Biochemist: The target is phosphoribosylanthranilate isomerase from Prevotella, possibly just one domain of it: MIIKRCGTRDAKNVCELMEFGINWIGFDFRLNSPNFVRQISSRAGIIPDYGSRAAALGKEIEKNGFMNESSLQRFGVFADDMPQNIVTRVVNFKLDVVQLDGEESSIMINNLRSTLDPDIHAGIKIMKTLLIRSVDDLKLAQEYEGIVDYFLFKLGNIDAGLAAIKTYKGNTHFIIGNVEQEYLDQIKNFKHPMLLGVDIDNCTDVKVAVQTLAE

The starting design is a 65-residue minibinder: MPKWLVEMAEKIGLGKNEEFKELLKEVDELWEKVKNNPEDKEAKKKFKEFVEKLDNLFDKYLEEQ

Backbone model:
């Protein structure tokens, strides 16, 4: 099961998450977020420079099991932001995935992908966040089928949300979000053919959360 | 360019730097080309390069403070 966590604002925290085996790491670019990344550049000490060092030595990054840059996926989190701002962040932070938490339309997403792939960032992925409170909310996914690479299904309520997500019949891989620490056992036992993992932004003890999900 | 970035540049005195002002203008102009013509690979390449230059200038200026 893939584990994702956002809210990283410095290189030490990125390294700590990778050491826990968290390879989907998010940077929050929403202005109202307490974790908003003010830096314009990743070189201002947010992302470790292990890949550049290994490349300079003529090596792939061969890691102890904690820091595998080839498996690292960098997410940028946006909500209803201007496309120029999104593209600028993709360039400056070498983002692998654009996560869209707003009311972004499929038309906006198609245009954004066309702008980015391949000339600015070949293979860029797009994640669309949907709030799932009931089965009716899953109808919103229809607009994005074949358009986005991932959904982030944020649960409005753990029991109702999981019951709703169980009925998802689309072809887009998803992760489950908005999960409090005490509910991780339910997520670990949840099965769906399109489920990739869990977003642990709402978990306070990251190490315990990873251990729970591994068991 | 985002308002928060321009405000940050003003706060630290970078907003008066002529190279910074020129790069901002060029990035915005390149964005209009990219937005209006998604097949323009050269404009996309230049946009990426100039965004990287702006990033480098920002970092260099902060180091000198």
């Amino acid at each position: 099961m893939i584990i994702k966590r956002c809210g990283t604002r410095d290189a030490k925290n990125v390294c700590e998450l990778m050491e826990f085996g968290i390879n989907w790491i998010g940077f929050d670019f929403r202005l109202n977020s307490p974790n908003f990344v003010r830096q314009i550049s990743s070189r201002a000490g947010i992302i470790p420079d292990y890949g550049s060092r290994a490349a300079a030595l003529g090596k792939e990054i061969e890691k102890n099991g904690f820091m595998n840059e080839s498996s690292l996926q960098r997410f940028g989190v946006f909500a209803d932001d201007m496309p120029q701002n999104i593209v600028t962040r993709v360039v400056n932070f070498k983002l692998d995935v654009v996560q869209l938490d707003g009311e972004e339309s499929s038309i906006m997403i198609n245009n954004l992908r066309s702008t980015l792939d391949p000339d600015i960032h070949a293979g860029i992925k797009i994640m669309k966040t949907l709030l799932i409170r009931s089965v009716d909310d899953l109808k919103l996914a229809q607009e994005y089928e074949g358009i986005v690479d991932y959904f982030l299904f944020k649960l409005g309520n753990i029991d109702a949300g999981l019951a709703a997500i169980k009925t998802y019949k689309g072809n887009t891989h998803f992760i489950i979000g908005n999960v409090e620490q005490e509910y991780l056992d339910q997520i670990k036992n949840f099965k769906h053919p399109m489920l990739l993992g869990v977003d642990i932004d709402n978990c306070t003890d990251v190490k315990v959360a990873v251990q729970t999900l591994a068991e | 360019m985002p308002k928060w970035l321009v405000e940050m540049a003003e706060k630290i005195g970078l907003g008066k730097n002529e190279e910074f002002k020129e790069l901002l203008k060029e990035v915005d102009e390149l964005w209009e080309k990219v937005k209006n013509n998604p097949e323009d690979k050269e404009a996309k390449k230049k946009f990426k390069e100039f965004v990287e230059k702006l990033d480098n200038l920002f970092d260099k200026y902060l180091e000198e403070q």

Where does it sit?

Structural biologist: On target helices spanning P83 to N92 and M108 to T115, and on loops that include I40, S41, D119 and I120. Every structure here is a model, and every effect on binding is predicted, not measured. Each round mutates the best design so far, the parent.

Biochemist: Where does K41I+F47W land relative to the starting design?

Structural biologist: Far below it in the predictions. In the binder's third helix, K41 forms a salt bridge with target D119, and F47 rests against target V87. The variant cannot be placed reliably, so the lost charge and the larger ring both remain suspects.

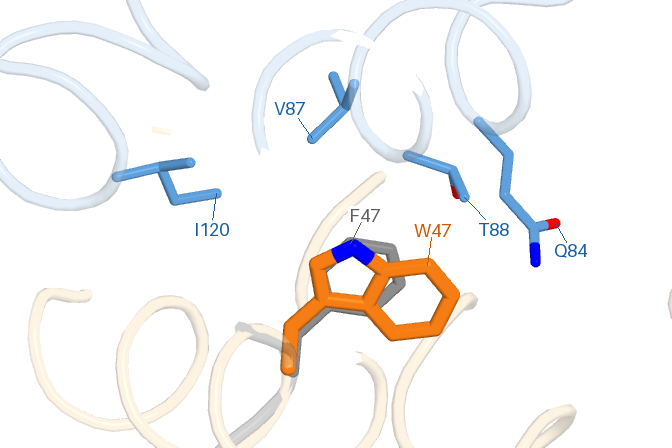
F47W overlaid on the parent's pose, with the old side chain gray, the new one orange, and target Q84, V87, T88 and I120 blue. Dashes in these pictures mark polar contacts in a single prediction; some don't hold up in repeat predictions, and the text doesn't count them.

Biochemist: Does M1W+K41F+K48D undermine what the parent does well?

Structural biologist: Yes, severely, as modelled. Binder M1 only grazes the target, but K48 touches target V91 and hydrogen-bonds to the I120 backbone. No convincing complex emerges. Removing two lysines and adding an acid may be costly near target D119.

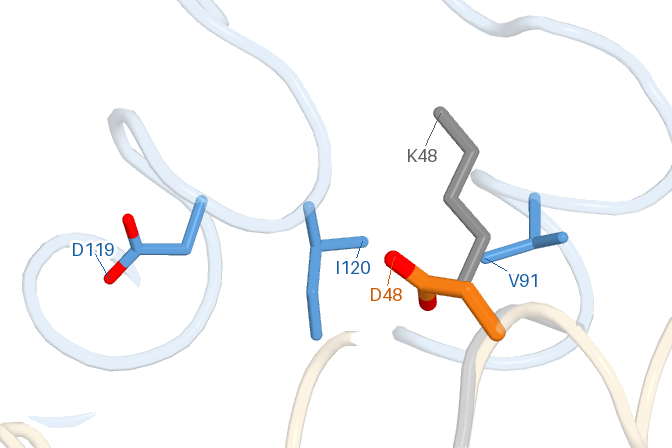
K48D overlaid on the parent's pose, near target V91, D119 and I120.

Biochemist: Would you expect D28E+E52H+L54F to loosen the binder's hold?

Structural biologist: Yes, I'd expect a much looser hold. Binder D28 hydrogen-bonds to target Q84, while the longer glutamate finds no stable partner. H52 still meets target V91, and F54 loses leucine's faint touch on target I40. The missing hydrogen bond is a plausible cause, though not an isolated one.

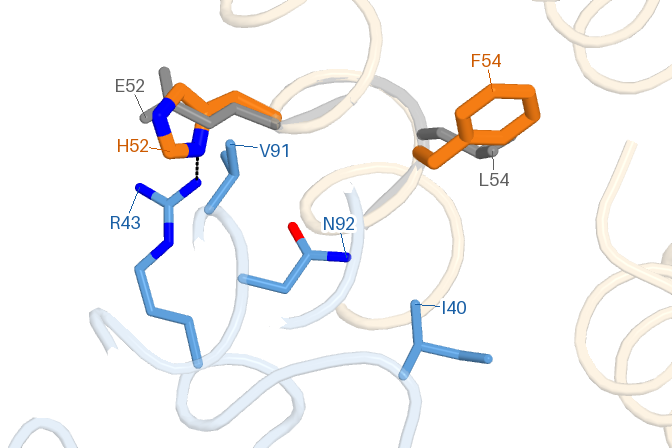
E52H+L54F with target I40, R43, V91 and N92.

Biochemist: Where does K41S+V51E land?

Structural biologist: Far below the parent, with no dependable predicted placement. Binder V51 nestles against target T88 and V91, where a charge is probably hard to bury. Serine also cannot keep the salt bridge to target D119.

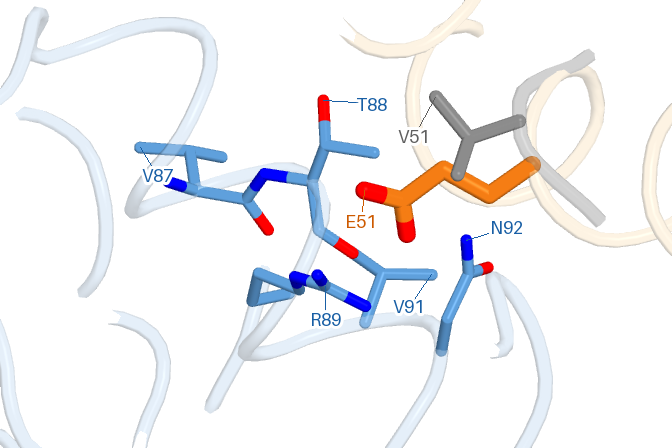
V51E overlaid on the parent's pose, near target T88, V91 and N92.

Biochemist: Does F47Y undermine the parent?

Structural biologist: Yes, predicted binding weakens. The ring stays against target V87 and its new hydroxyl hydrogen-bonds to target T88, but binder V51 loses its contact with that threonine. The polar bond apparently fails to repay the lost packing.

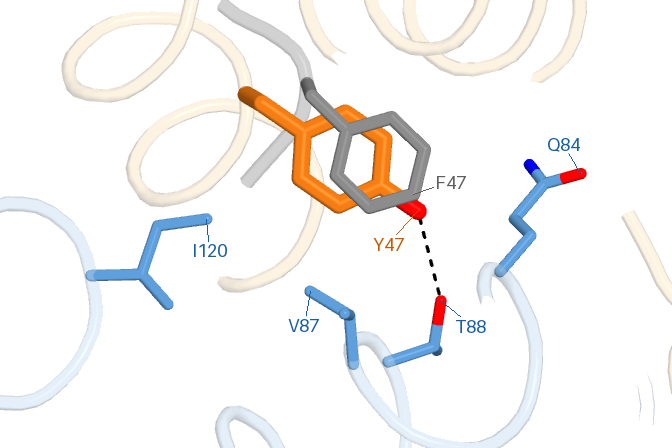
F47Y with target Q84, V87, T88 and I120.

Biochemist: Would you expect W31I to loosen the hold?

Structural biologist: Yes, a large loss is predicted. W31, in the binder's second helix, spreads across target P83, Q84, V87 and T115. Isoleucine gives no trustworthy complex, perhaps because a small branched side chain cannot cover that patch.

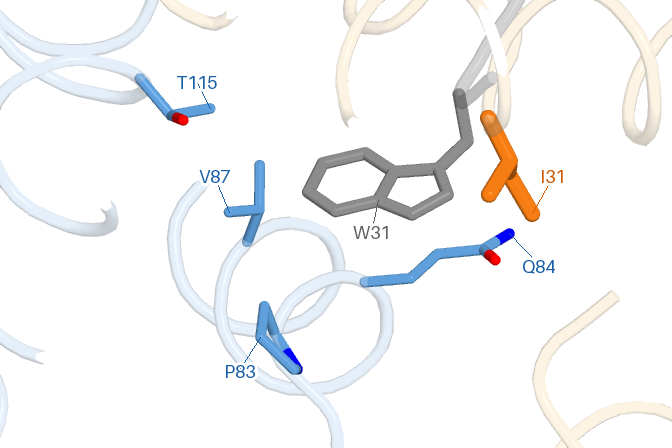
W31I overlaid on the parent's pose, near target P83, Q84, V87 and T115.

Biochemist: And where does W31L land?

Structural biologist: Also far below the parent, with its modelled placement uncertain. Leucine branches differently but fares similarly, suggesting that hydrophobicity alone cannot replace the broad indole ring.

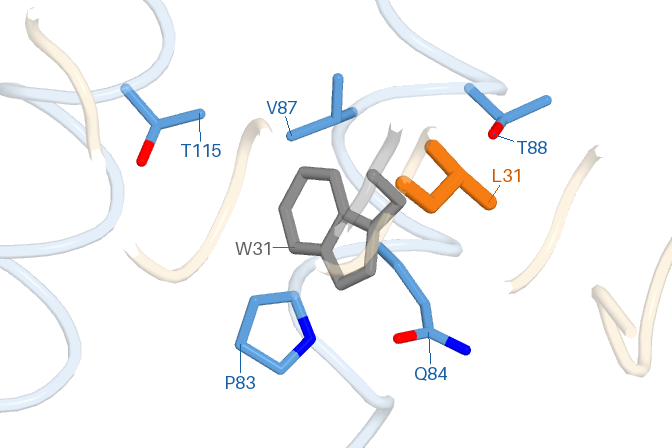
W31L with target P83, Q84, V87, T88 and T115.

Biochemist: Does W4N+K48E undermine the interface?

Structural biologist: Yes, badly, and the prediction settles on no clear arrangement. W4, in the binder's first helix, lies against target L31, F36, I40 and R89. Asparagine offers much less nonpolar surface, while glutamate cannot donate lysine's hydrogen bond to the target's I120 backbone. Either could matter.

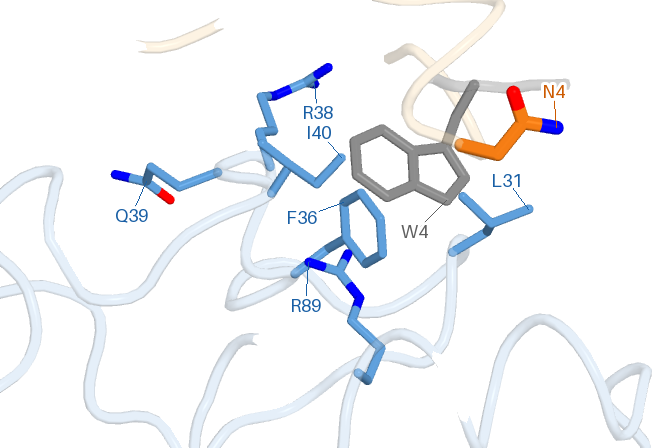
W4N overlaid on the parent's pose, near target L31, F36, I40 and R89.

Biochemist: Would P2Q+W31H loosen the hold?

Structural biologist: Yes, greatly, by prediction, leaving no reliable complex to inspect. Binder P2 normally touches target N85. Histidine keeps a ring at position 31 but may be too small and polar, although the proline change clouds that reading.

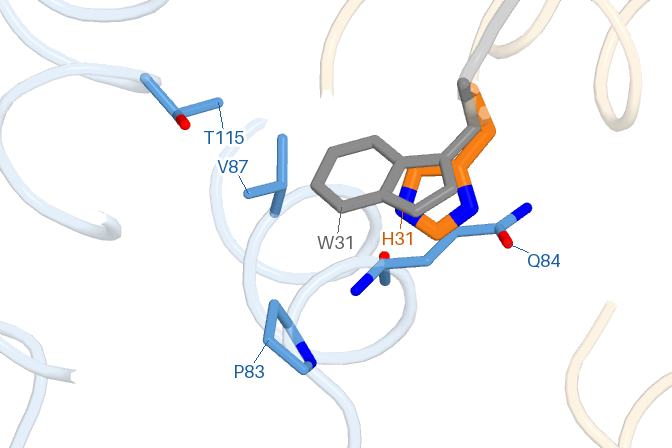
W31H overlaid on the parent's pose, near target P83, Q84, V87 and T115.

Biochemist: Where does K35W land relative to the parent?

Structural biologist: Above it in predicted binding, so it becomes the parent. K35, in the binder's second helix, has no lasting target contact. Tryptophan reaches target P83, N111, L112 and T115, and binder P38 now meets target S114. The large ring seems to cover a partly nonpolar patch that lysine leaves unused.

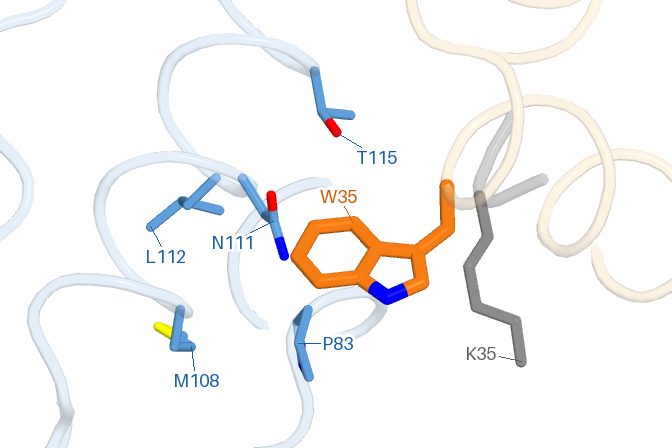
K35W with target P83, M108, N111, L112 and T115.

Biochemist: Does M1H+K44Q+F47L undermine this new parent?

Structural biologist: Yes, heavily, with no credible docking predicted. Binder K44 hydrogen-bonds to the backbone of target S114 and T115 and pairs with D119. Glutamine removes that charge, and leucine removes the ring against target V87. Both look likelier causes than the peripheral M1H, but they aren't separated.

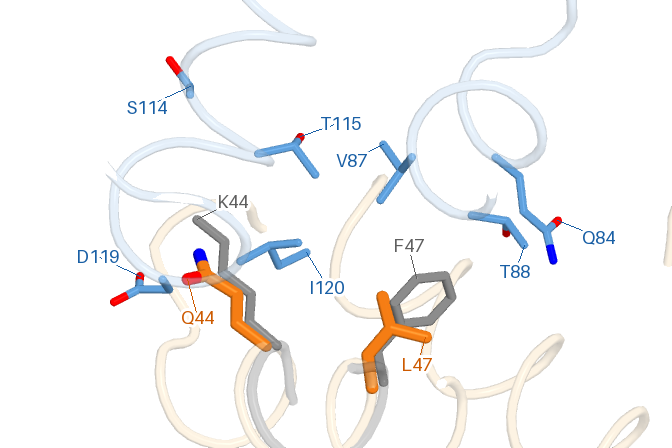
K44Q+F47L overlaid on the parent's pose, near target V87, S114, T115 and D119.

Biochemist: Would you expect W4V+D55Q to loosen the hold?

Structural biologist: No, the modelled hold tightens, and both mutations carry forward. V4 keeps only target F36 among tryptophan's partners. Q55 stays against target S41 and N92, trading a hydrogen bond to S41 for one to the N92 backbone, and binder P2 gains target T88. Glutamine's longer reach and amide donor may help, but neither mutation can take sole credit.

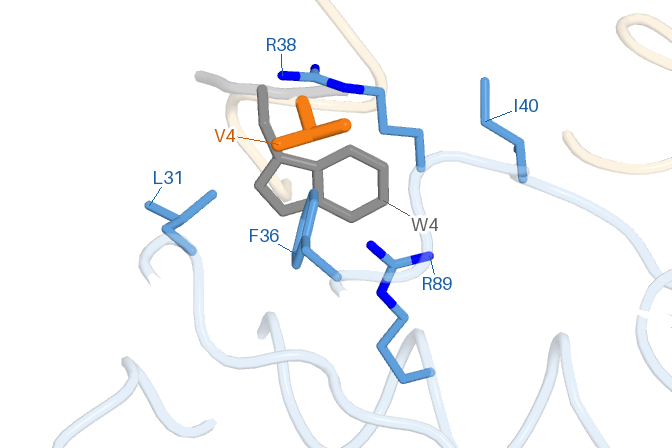
W4V with target L31, F36, R38, I40 and R89.

Biochemist: Where does W31Y land?

Structural biologist: Far below the parent, without a well-defined predicted complex. Even this aromatic ring seems unable to replace tryptophan against target P83, Q84, V87 and T115, which points to the indole's particular size and shape.

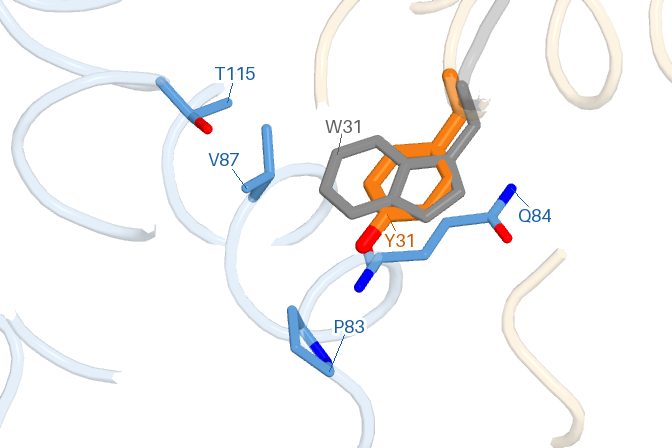
W31Y with target P83, Q84, V87 and T115.

Biochemist: Does E52L undermine the parent?

Structural biologist: No, it roughly keeps pace in the predictions, and the parent stays. Either side chain leans on target V91, while binder Q55 loses its bond to the target's N92 backbone. Extra hydrophobicity brings no evident net benefit.

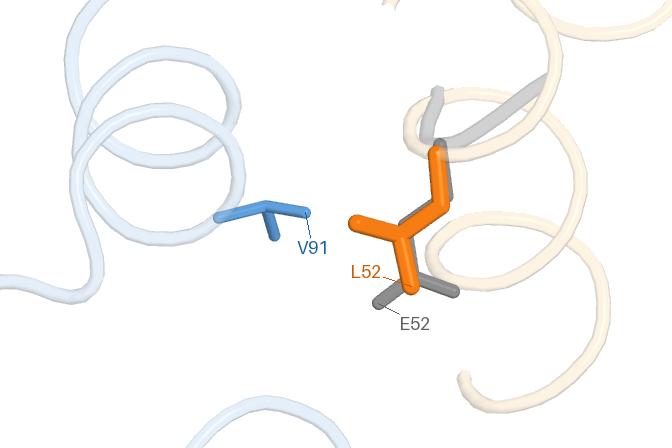
E52L beside target V91.

Biochemist: Would M1S+K41R+Y61H loosen the hold?

Structural biologist: No, it is predicted to tighten, making this the parent. R41 preserves the salt bridge to target D119, which binder K45 now also touches. S1 only brushes target Q84 and N85, losing M1's backbone hydrogen bond to Q84, and binder position 61 has no consistent contact either way. A better fit around target D119 is possible, but the contacts don't settle it.

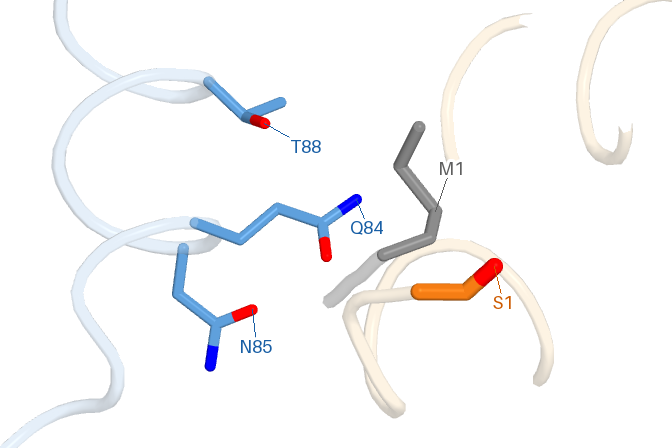
M1S with target Q84, N85 and T88.

Biochemist: Where does V27A+V51E+Q55K land?

Structural biologist: Far below the parent, with no secure placement computed. Binder V27 hardly reaches target Q84, whereas Q55 bonds to target N92. V51E again puts a charge against target V91, a recurring suspect, though here too it has company.

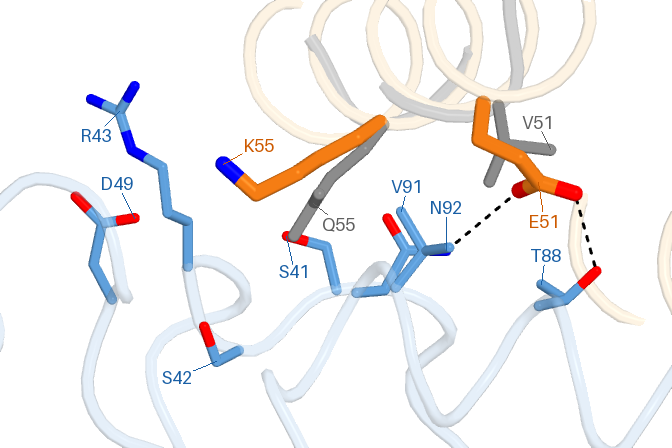
V51E+Q55K with target S41, R43, T88, V91 and N92.

Biochemist: Does D28H+V51S+D59Q undermine the parent?

Structural biologist: Yes, the predicted loss is large. H28 loses the hydrogen bond to target Q84, S51 merely skims target V91 and N92, and Q59 exchanges a hydrogen bond to target S41 for contact with A44. Binder P2, V4 and W35 also lose interactions, suggesting a wider shift of the interface.

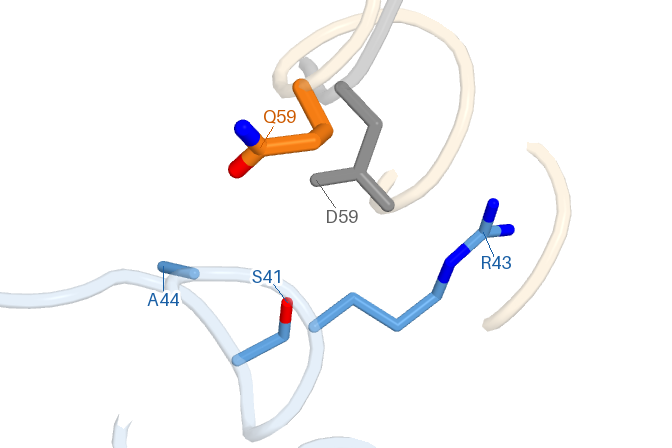
D59Q with target S41, R43 and A44.

Biochemist: Would you expect W35L+N56W to loosen the hold?

Structural biologist: Yes, it loosens in the model. L35 leaves tryptophan's patch around target L112, and W56 loses asparagine's hydrogen bond to target R43. Binder P38 slips off target S114, and K44 loses its bonds to target T115 and D119. New contacts from F47 and V51, to target Q84 and T88 respectively, apparently don't compensate.

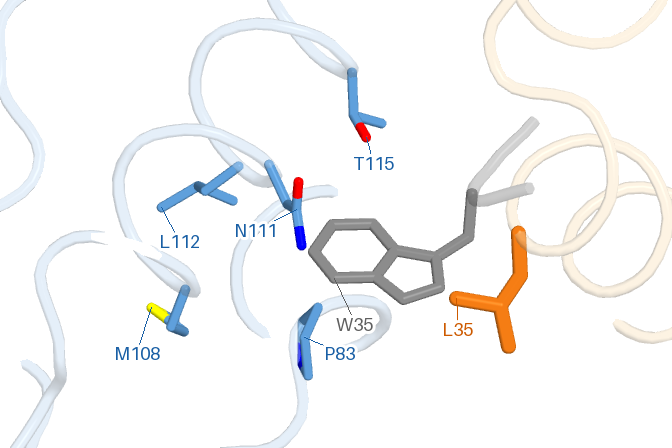
W35L with target P83, M108, N111, L112 and T115.

Biochemist: Which design comes out best overall?

Structural biologist: The one carrying M1S+W4V+K35W+K41R+D55Q+Y61H, which has a confidently modelled interface and is predicted to bind far better than the start: SPKVLVEMAEKIGLGKNEEFKELLKEVDELWEKVWNNPEDREAKKKFKEFVEKLQNLFDKHLEEQ

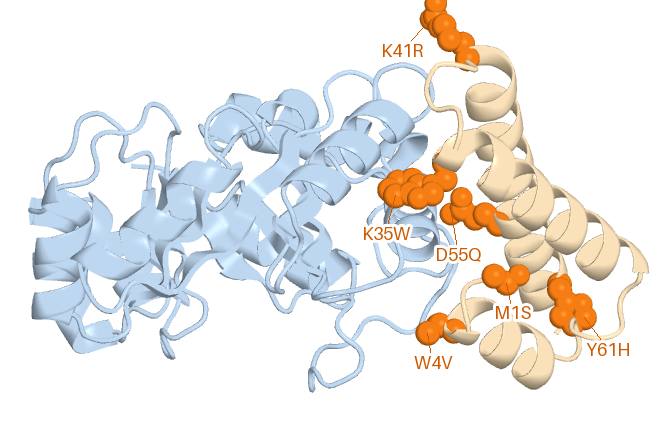
The final complex, with the target pale blue, the binder pale orange, and side chains that differ from the start as orange spheres.

Biochemist: So what does this target want from a binder?

Structural biologist: The predictions favor tryptophans at binder positions 31 and 35, covering the surface around target P83 and T115, and phenylalanine at 47 against target V87. Single mutations support those choices.

Combined mutations suggest the rest: positive side chains at binder 41, 44 and 48 facing the target's D119 and I120 loop, a small nonpolar residue at 51, aspartate at 28 for target Q84, and glutamine at 55 for target N92. Binder position 4 can take valine, at least alongside Q55, and 52 tolerates leucine. The predictions argue against shrinking either tryptophan, adding a hydroxyl at 47, stripping those positive charges, or making 51 polar or charged.